# Nanobody side chains against a serine/threonine protein phosphatase

The target, a serine/threonine protein phosphatase from Alphaproteobacteria: MLYVIGDIHGYFDKLMTLMEHCRAHAGTCGERARFVLLGDYVDRGPDSKSVLAYLAGSPPGVEAIRGNHEQMMLNALDDADADVLWRHNGGEETLASYGASTVRGVPDDHLEMLRRLPLFIDDGLRLFVHAGIDPADPAARNAKILLWTRKHPLDAAILPRFIVHGHTPTSDQKPDLRPNRLNLDTGAGYGRALTAGVFNENGKTPLGFIDNAGEYVANCQNCCAPAGYSAQ

The starting nanobody: QVQLQESGGGLVQAGGSLRLSCAASGSDDDVDGYGWYRQAPGKQRELVAHSKEKKPTFYADSVKGRFTISRDNAKNTVYLQMNSLKPEDTAVYYCNAAGYDDDDFFELYWGQGTQVTVSS

Here is the predicted structure of the unmutated complex.
């Protein structure tokens, strides 16, 4: 069972609680949980340090991609204007969680972990990306678009992958499921819920959603069904 | 694209006051934060004040209680009121803004700077 988690923004307690609920759900289905985290682990929230320490420990069954906030943090190492940009976007809260005055005060093993984060994961069915893809060229992998875009394909567009992303908070604070994409940024960085999309290994579209409060919203009657089966 | 123009710098005696203005022009609908930075000769640029949506205004410890950042959204203008000026406040003052451009990329914009000189 695959659980895909939207923007965390320094809310370590929401992340740990959500992962517990996801593992319990997988257990009731007789399955193991694995996770894909969609980026934006840092900034705005109170405990970016603990989120990065968790990821730097290489937790089993957890894959993470880079968000624009991780890229801004990395850029701040070598570019004074990038540091200003990052602080405009919540970098001061990240520095406060480390007790650091500059990004050079972040432990080297945390920074090295961030440098190794891929910009996307492509499993042949789904594309996991922080922000989205270029609607005019869906095969392109331009880093600035993958990290920053707020433009998305029309619902009628036929894509070779189902796109699972965050970055742009949903207007109703719920997951935004479209025919060709899912937005899981439900606004955790703004004090709202942190949300996971629930997938089986062989299904393009989500079976349901779990939030950090343990609320489960099914997109099917049995979310443990094998790939290609769903009950409404 | 946003363009920023600072004004209001000059020479002032210690203990005096100045008000810096930063006028924004261009497509600034997506700008969500403004800041003031300063750079003294031979020193690194430092943050003075930072105004962000939904957050308390940040002030550097060296200016807290003496400087006030404010906005007039109708005029697209950010102000820095500087009171009780000290010779150590002598620097070029830069405003900046950050926001999304027409292509939905997050951009940083700087003004050209305005000189403030505080004589003892």

The target site included a helical stretch bearing Asp81, Val84, Leu85, His88, Asn89 and Glu92, a segment from Lys144 to Lys151, and loop residues Arg44 and Tyr190. The nanobody initially met it through CDR3, CDR2 and some framework residues. Numbering is sequential along each chain, not an antibody scheme. Every structure, gain, loss and tie below was computed, not measured.

Round 1. The starting design received p.Gly33His + p.Tyr100Leu + p.Asp104Tyr. Gly33 had grazed target His88, Tyr100 lay against target Trp148 and Arg150, and Asp104 formed a salt bridge with that arginine. Predicted binding was greatly reduced. No reliable pose emerged, so weakened pairing with Arg150 is only a possible explanation.

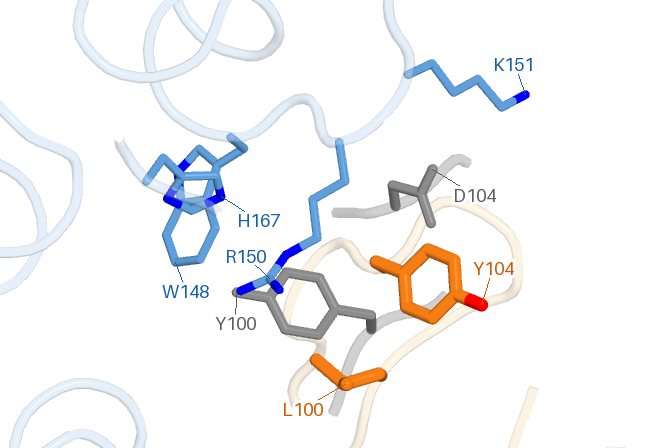
Mutations p.Asp104Tyr and p.Tyr100Leu near target Trp148, Arg150 and Lys151, with old side chains gray, new ones orange and target residues blue. Here and below, any dashes link polar atoms that lie close in one sampled model; the text follows the consensus of the predictions, so the two can differ.

Round 2. In p.Asn96Gly + p.Asp104His, the old residues had supplied a hydrogen bond to target His88 and the salt bridge to target Arg150. The pair was computed to be unfavorable. Its placement was uncertain, though glycine cannot make a side-chain hydrogen bond and histidine lacks the negative charge.

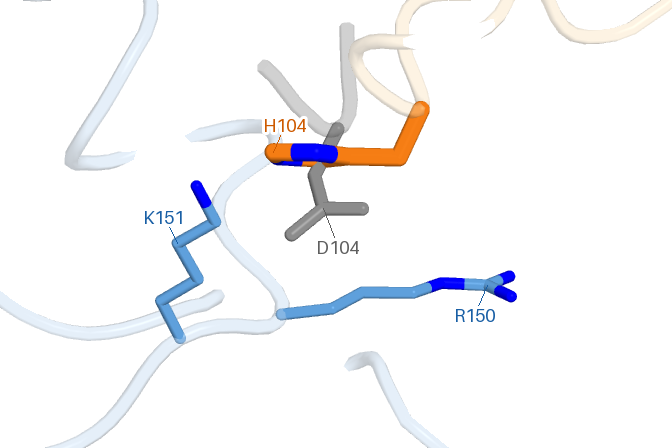
Mutation p.Asp104His with target Arg150 and Lys151.

Round 3. Next came p.His50Met + p.Asp104Pro + p.Phe106Tyr. His50 had hydrogen-bonded to target His88, Asp104 paired with target Arg150, and Phe106 rested on target Leu85, Asn89 and Trp148. Predicted affinity decreased sharply. Without a trustworthy model of the complex, the cause remained open.

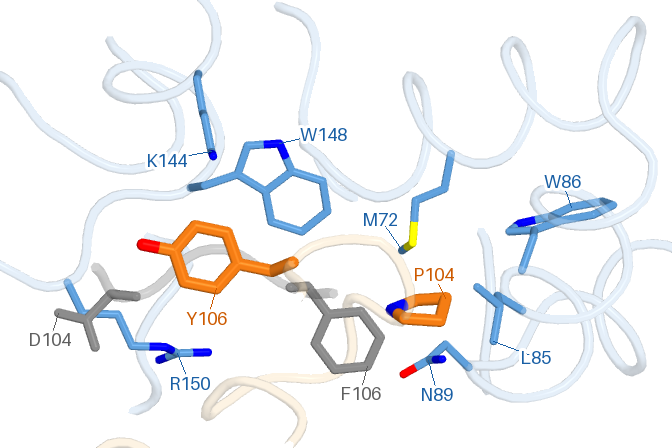
Mutations p.Phe106Tyr and p.Asp104Pro near target Leu85, Asn89, Trp148 and Arg150.

Round 4. The set p.Ala98Ile + p.Asp103Arg + p.Phe106Gln replaced an alanine touching target His88, an aspartate skimming target Lys151, and the same phenylalanine. Predicted binding was improved, making this the current lead. Ile98 reached target Leu85 as well as His88, while Gln106 kept the packing on Leu85 and Trp148 and hydrogen-bonded to Asn89. Arg103 found no lasting partner. Fuller packing and an amide pairing plausibly outweighed losses elsewhere, including binder His50's hydrogen bond.

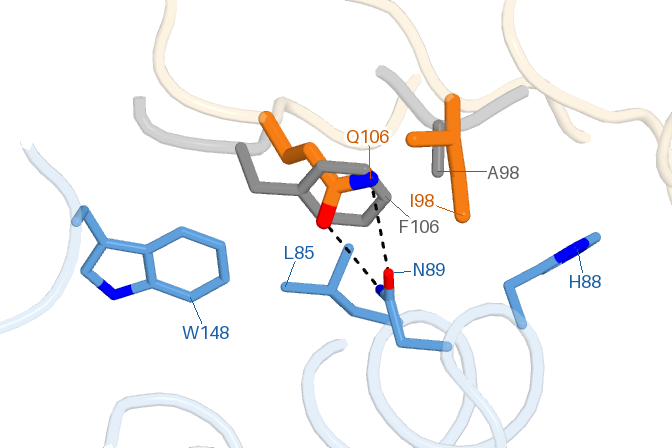
Mutations p.Phe106Gln and p.Ala98Ile with target Leu85, His88, Asn89 and Trp148.

Round 5. Before p.Lys55Phe + p.Asp104Val + p.Phe105Gly, Lys55 and Asp104 only brushed target Tyr190 and Lys151, respectively, while Phe105 lay on target Lys144 and Trp148. The variant was expected to be a stronger binder and became the current lead. Phe55 packed against target Arg44 and Tyr190, good partners for an aromatic ring, and Val104's backbone hydrogen-bonded to Lys144. Gly105 made little contact but may have let the loop resettle: binder Tyr100 gained a hydrogen bond to the Trp148 backbone. Binder Asp32 and Lys52 also engaged target Arg150 and Asn89, respectively.

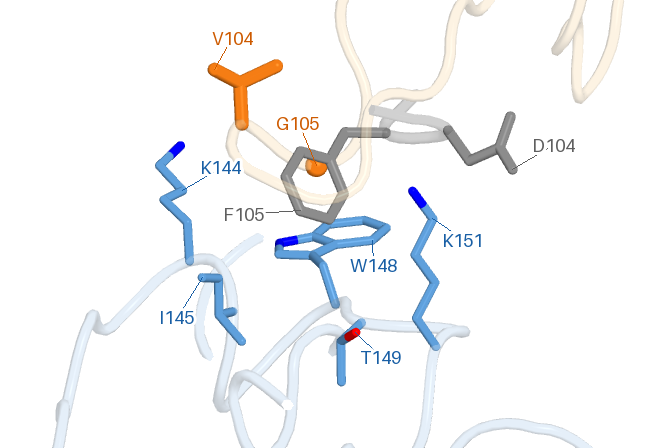
Mutations p.Phe105Gly and p.Asp104Val near target Lys144, Trp148 and Lys151.

Round 6. This round combined p.Lys54Gly + p.Phe58Lys + p.Asp102Glu. Lys54 had touched target Tyr190, Phe58 had no persistent contact, and Asp102 hydrogen-bonded to target Thr149 and the Arg150 backbone. Predicted binding was essentially unchanged, and the current lead stayed. Lys58 and Glu102 formed salt bridges with target Glu92 and Lys151, respectively, perhaps offsetting the lost hydrogen bonds and Tyr190 contact.

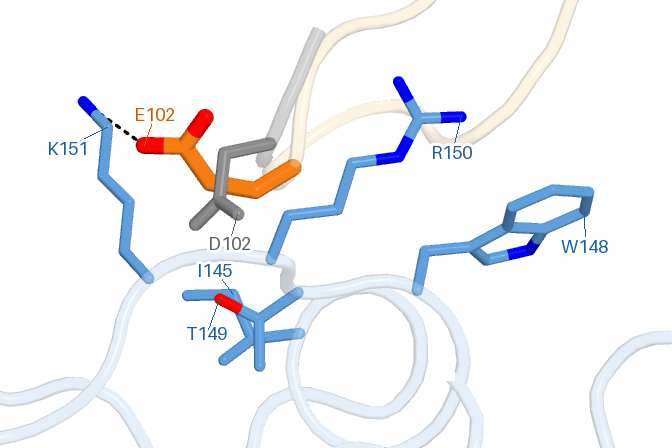
Mutation p.Asp102Glu near target Thr149, Arg150 and Lys151.

Round 7. The mutations p.Gly33Pro + p.Phe55Ala + p.Leu108Phe replaced an unengaged glycine, the ring on target Arg44 and Tyr190, and a leucine against target Asp81 and Val84. They were computed to be strongly unfavorable. The pose was unreliable, leaving backbone strain, lost packing and crowding as conjectures.

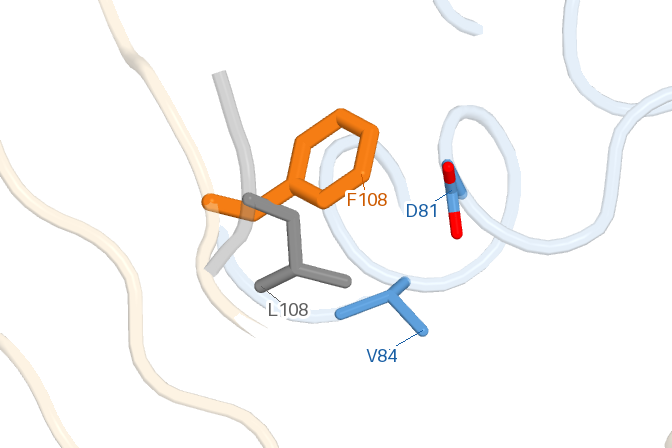
Mutation p.Leu108Phe with target Asp81 and Val84.

Round 8. With p.Asp32Phe + p.Phe55Met + p.Tyr100Phe, the positions tested were Asp32, paired with target Arg150; Phe55, on target Arg44 and Tyr190; and Tyr100, hydrogen-bonded to the target backbone at Trp148 and Arg150. Predicted affinity decreased steeply. Phe32 found no partner, Met55 retained only Arg44, and Phe100 packed without hydrogen bonding. Apparently, nonpolar contact could not make up for the missing charge and hydroxyl, although the methionine may also have contributed.

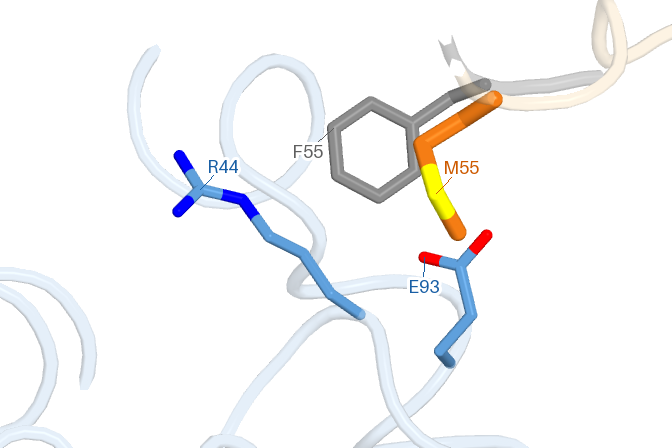
Mutation p.Phe55Met with target Arg44 and Glu93, the old binder laid onto the new pose.

Round 9. The combination p.Phe55Leu + p.Ile98Ser + p.Gly105Ile altered the same ring, the isoleucine on target Leu85 and His88, and a glycine just reaching target Trp148. A much weaker binder was expected. No dependable pose was found; reduced packing or a stiffer CDR3 might have been responsible.

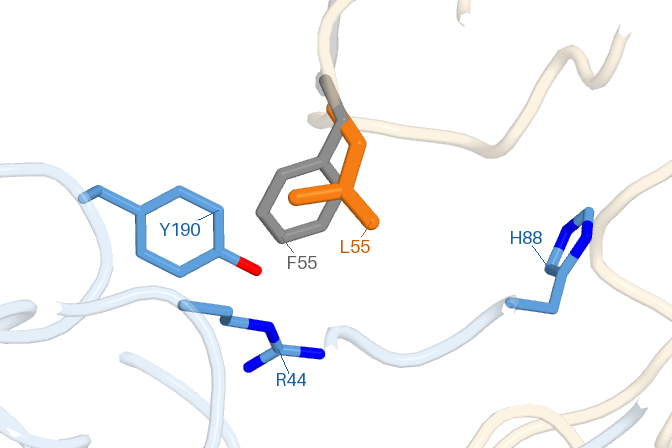
Mutation p.Phe55Leu with target Arg44, His88 and Tyr190, the variant laid onto the earlier design's pose.

Round 10. Ahead of p.Gly33Tyr + p.Ile98Thr + p.Gln106Met, Gly33 was unengaged, Ile98 covered target Leu85 and His88, and Gln106 hydrogen-bonded to target Asn89. Predicted binding was reduced. Tyr33 hydrogen-bonded to His88, but Thr98 kept only Leu85, Met106 merely packed, and binder Asp32 lost its salt bridge. The gains seemingly fell short of these losses.

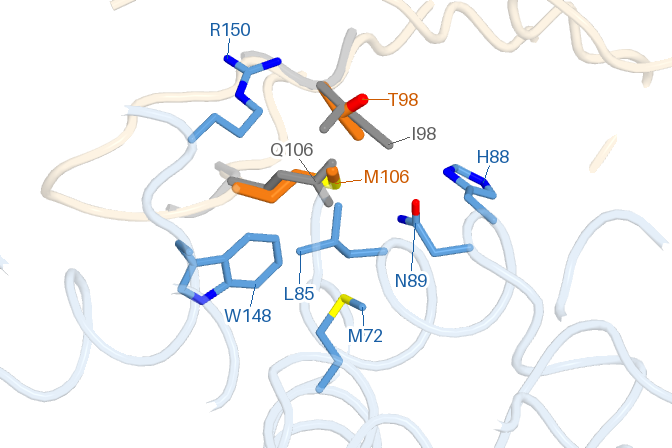
Mutations p.Gln106Met and p.Ile98Thr near target Leu85, His88, Asn89 and Trp148.

Round 11. In p.Asp32Glu + p.Lys54Gly + p.Gln106Ala, the old residues had engaged target Arg150, Tyr190 and Asn89, respectively. The result was computed to be unfavorable. Glu32 preserved the salt bridge, but Gly54 lost Tyr190 and Ala106 lost Asn89. Several CDR3 hydrogen bonds also disappeared, suggesting a less well anchored loop.

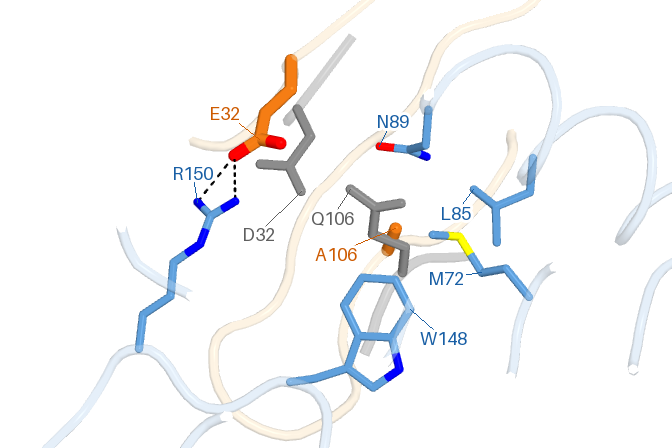
Mutations p.Gln106Ala and p.Asp32Glu near target Leu85, Asn89, Trp148 and Arg150.

Round 12. The set p.Phe55Ser + p.Tyr100Arg + p.Asp102Leu exchanged the ring on target Arg44 and Tyr190 and both residues hydrogen-bonded along target Trp148 to Arg150. Predicted affinity decreased greatly. Ser55 and Arg100 held no stable contacts, although Leu102 packed on target Arg150 and Lys151 and made a backbone hydrogen bond. Losing both aromatic rings probably mattered, and arginine may have been repelled by this basic segment.

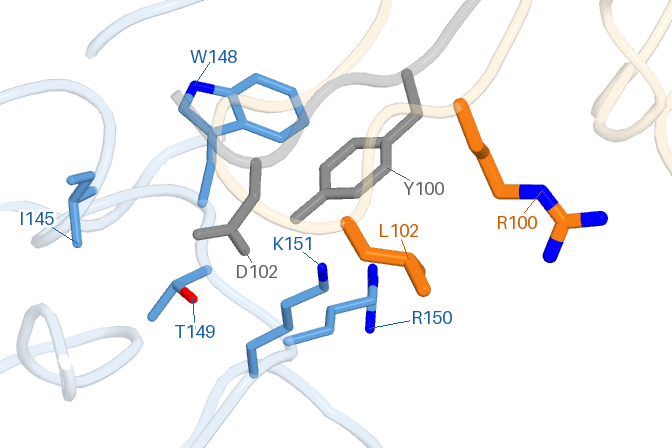
Mutations p.Asp102Leu and p.Tyr100Arg near target Trp148, Thr149, Arg150 and Lys151.

Round 13. Neither residue replaced in p.Gly33Leu + p.Phe58Lys had a steady target partner. The variant was expected to be a weaker binder. Lys58 again paired with target Glu92, but Leu33 stayed unengaged, and binder Tyr100 and Val104 lost hydrogen bonds. Bulk at position 33 may have disturbed CDR3.

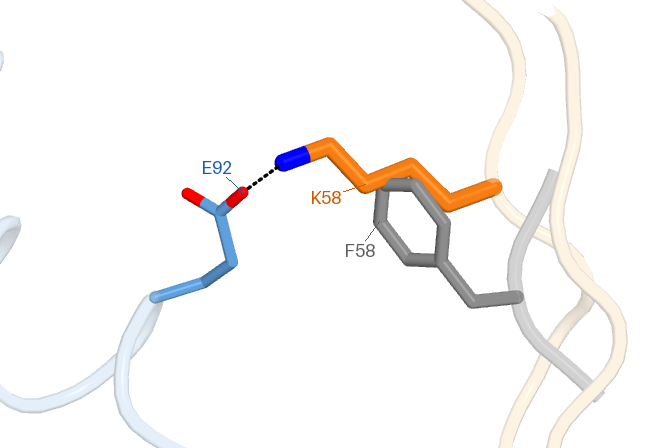
Mutation p.Phe58Lys with target Glu92.

Round 14. Before p.Ser51Tyr + p.Ile98Tyr + p.Arg103Thr, Ser51 grazed target His88, Ile98 sat on target Leu85 and His88, and Arg103 skimmed target Asn142, Lys144 and Ile145. Predicted binding was greatly reduced. Tyr51 and Thr103 lacked partners. Tyr98 added a hydrogen bond to target Asn89, yet binder Tyr100 lost its hold on the target backbone, perhaps displaced by the larger neighbor.

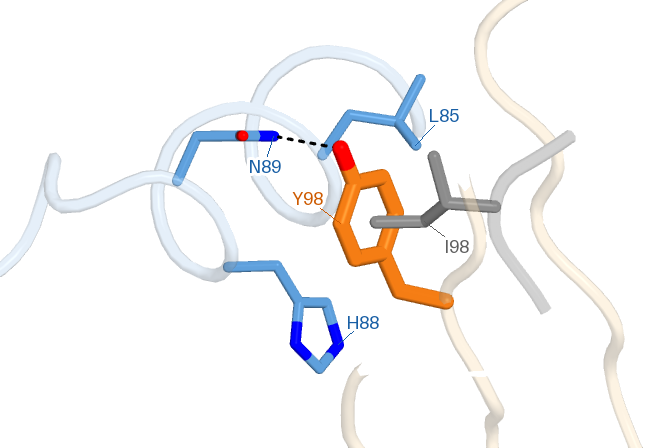
Mutation p.Ile98Tyr with target Leu85, His88 and Asn89.

Round 15. The mutations p.His50Thr + p.Tyr100Glu + p.Gly105Val replaced the histidine against target His88, the tyrosine bonded to target Trp148 and Arg150, and the glycine beside Trp148. They were computed to be highly unfavorable. Val105 touched target Lys144, but Thr50 and Glu100 made no lasting contact. A complementary charge apparently could not substitute for tyrosine's reach and shape.

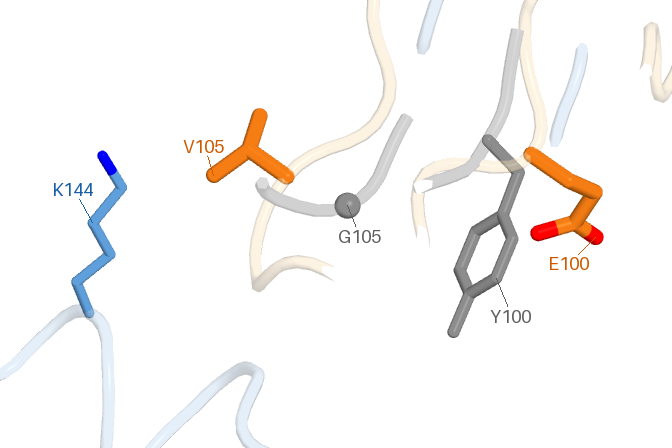
Mutations p.Tyr100Glu and p.Gly105Val with target Lys144, the old binder laid onto the new pose.

Round 16. In p.Lys52Tyr + p.Phe58Lys, Lys52 had hydrogen-bonded to target Asn89 while lying near the like-charged target Arg44, and Phe58 was unengaged. Predicted affinity increased, and the variant became the current lead. Tyr52 kept the hydrogen bond, added packing on Asn89 and presumably relieved the repulsion, while Lys58 paired with target Glu92. Binder Tyr37 and Glu53 gained hydrogen bonds to target His88 and Tyr190, respectively.

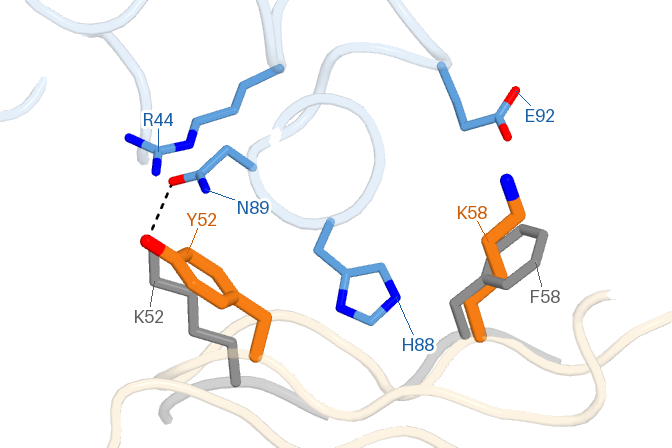
Mutations p.Lys52Tyr and p.Phe58Lys with target Arg44, His88, Asn89 and Glu92.

The best design carried the mutations of rounds 4, 5 and 16. Its interface was modelled with confidence, and its predicted binding was greatly improved over the start.

The final sequence: QVQLQESGGGLVQAGGSLRLSCAASGSDDDVDGYGWYRQAPGKQRELVAHSYEKFPTKYADSVKGRFTISRDNAKNTVYLQMNSLKPEDTAVYYCNAIGYDDRVGQELYWGQGTQVTVSS

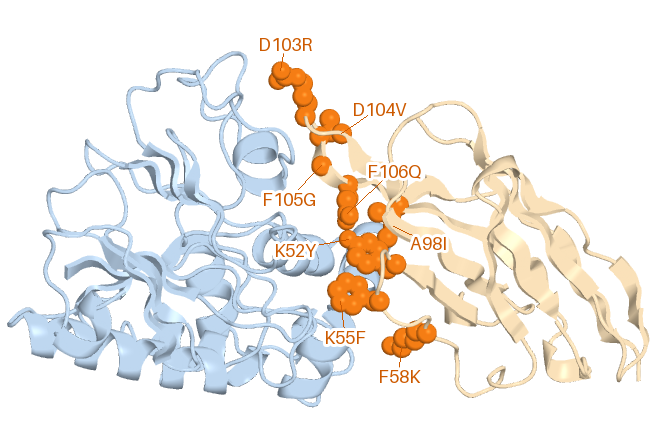
The whole final complex, target pale blue and binder pale orange, with side chains that differ from the start as orange spheres.

Because mutations were always tested together, single-position preferences remained inferences. Along the target helix, the predictions favored binder Ile98 as a medium-sized hydrophobe on Leu85 and His88, Gln106 and Tyr52 as neutral hydrogen-bonding partners for Asn89, and a positive Lys58 opposite Glu92. Binder Tyr37, His50, Leu108 and Trp110 completed that face. On the target's Lys144 to Lys151 segment, they favored the ring and hydroxyl of binder Tyr100, acids at binder positions 32 and 102, and a backbone hydrogen bond from Val104, next to a flexible Gly105. Target Arg44 and Tyr190 suited the aromatic binder Phe55.

The predictions disfavored variants that replaced binder Gly33, Phe55 or Tyr100, or made Ile98 smaller and polar or much bulkier. They also suggested keeping positive charge away from target Arg44, and avoiding new contacts that cost CDR3 its hydrogen bonds.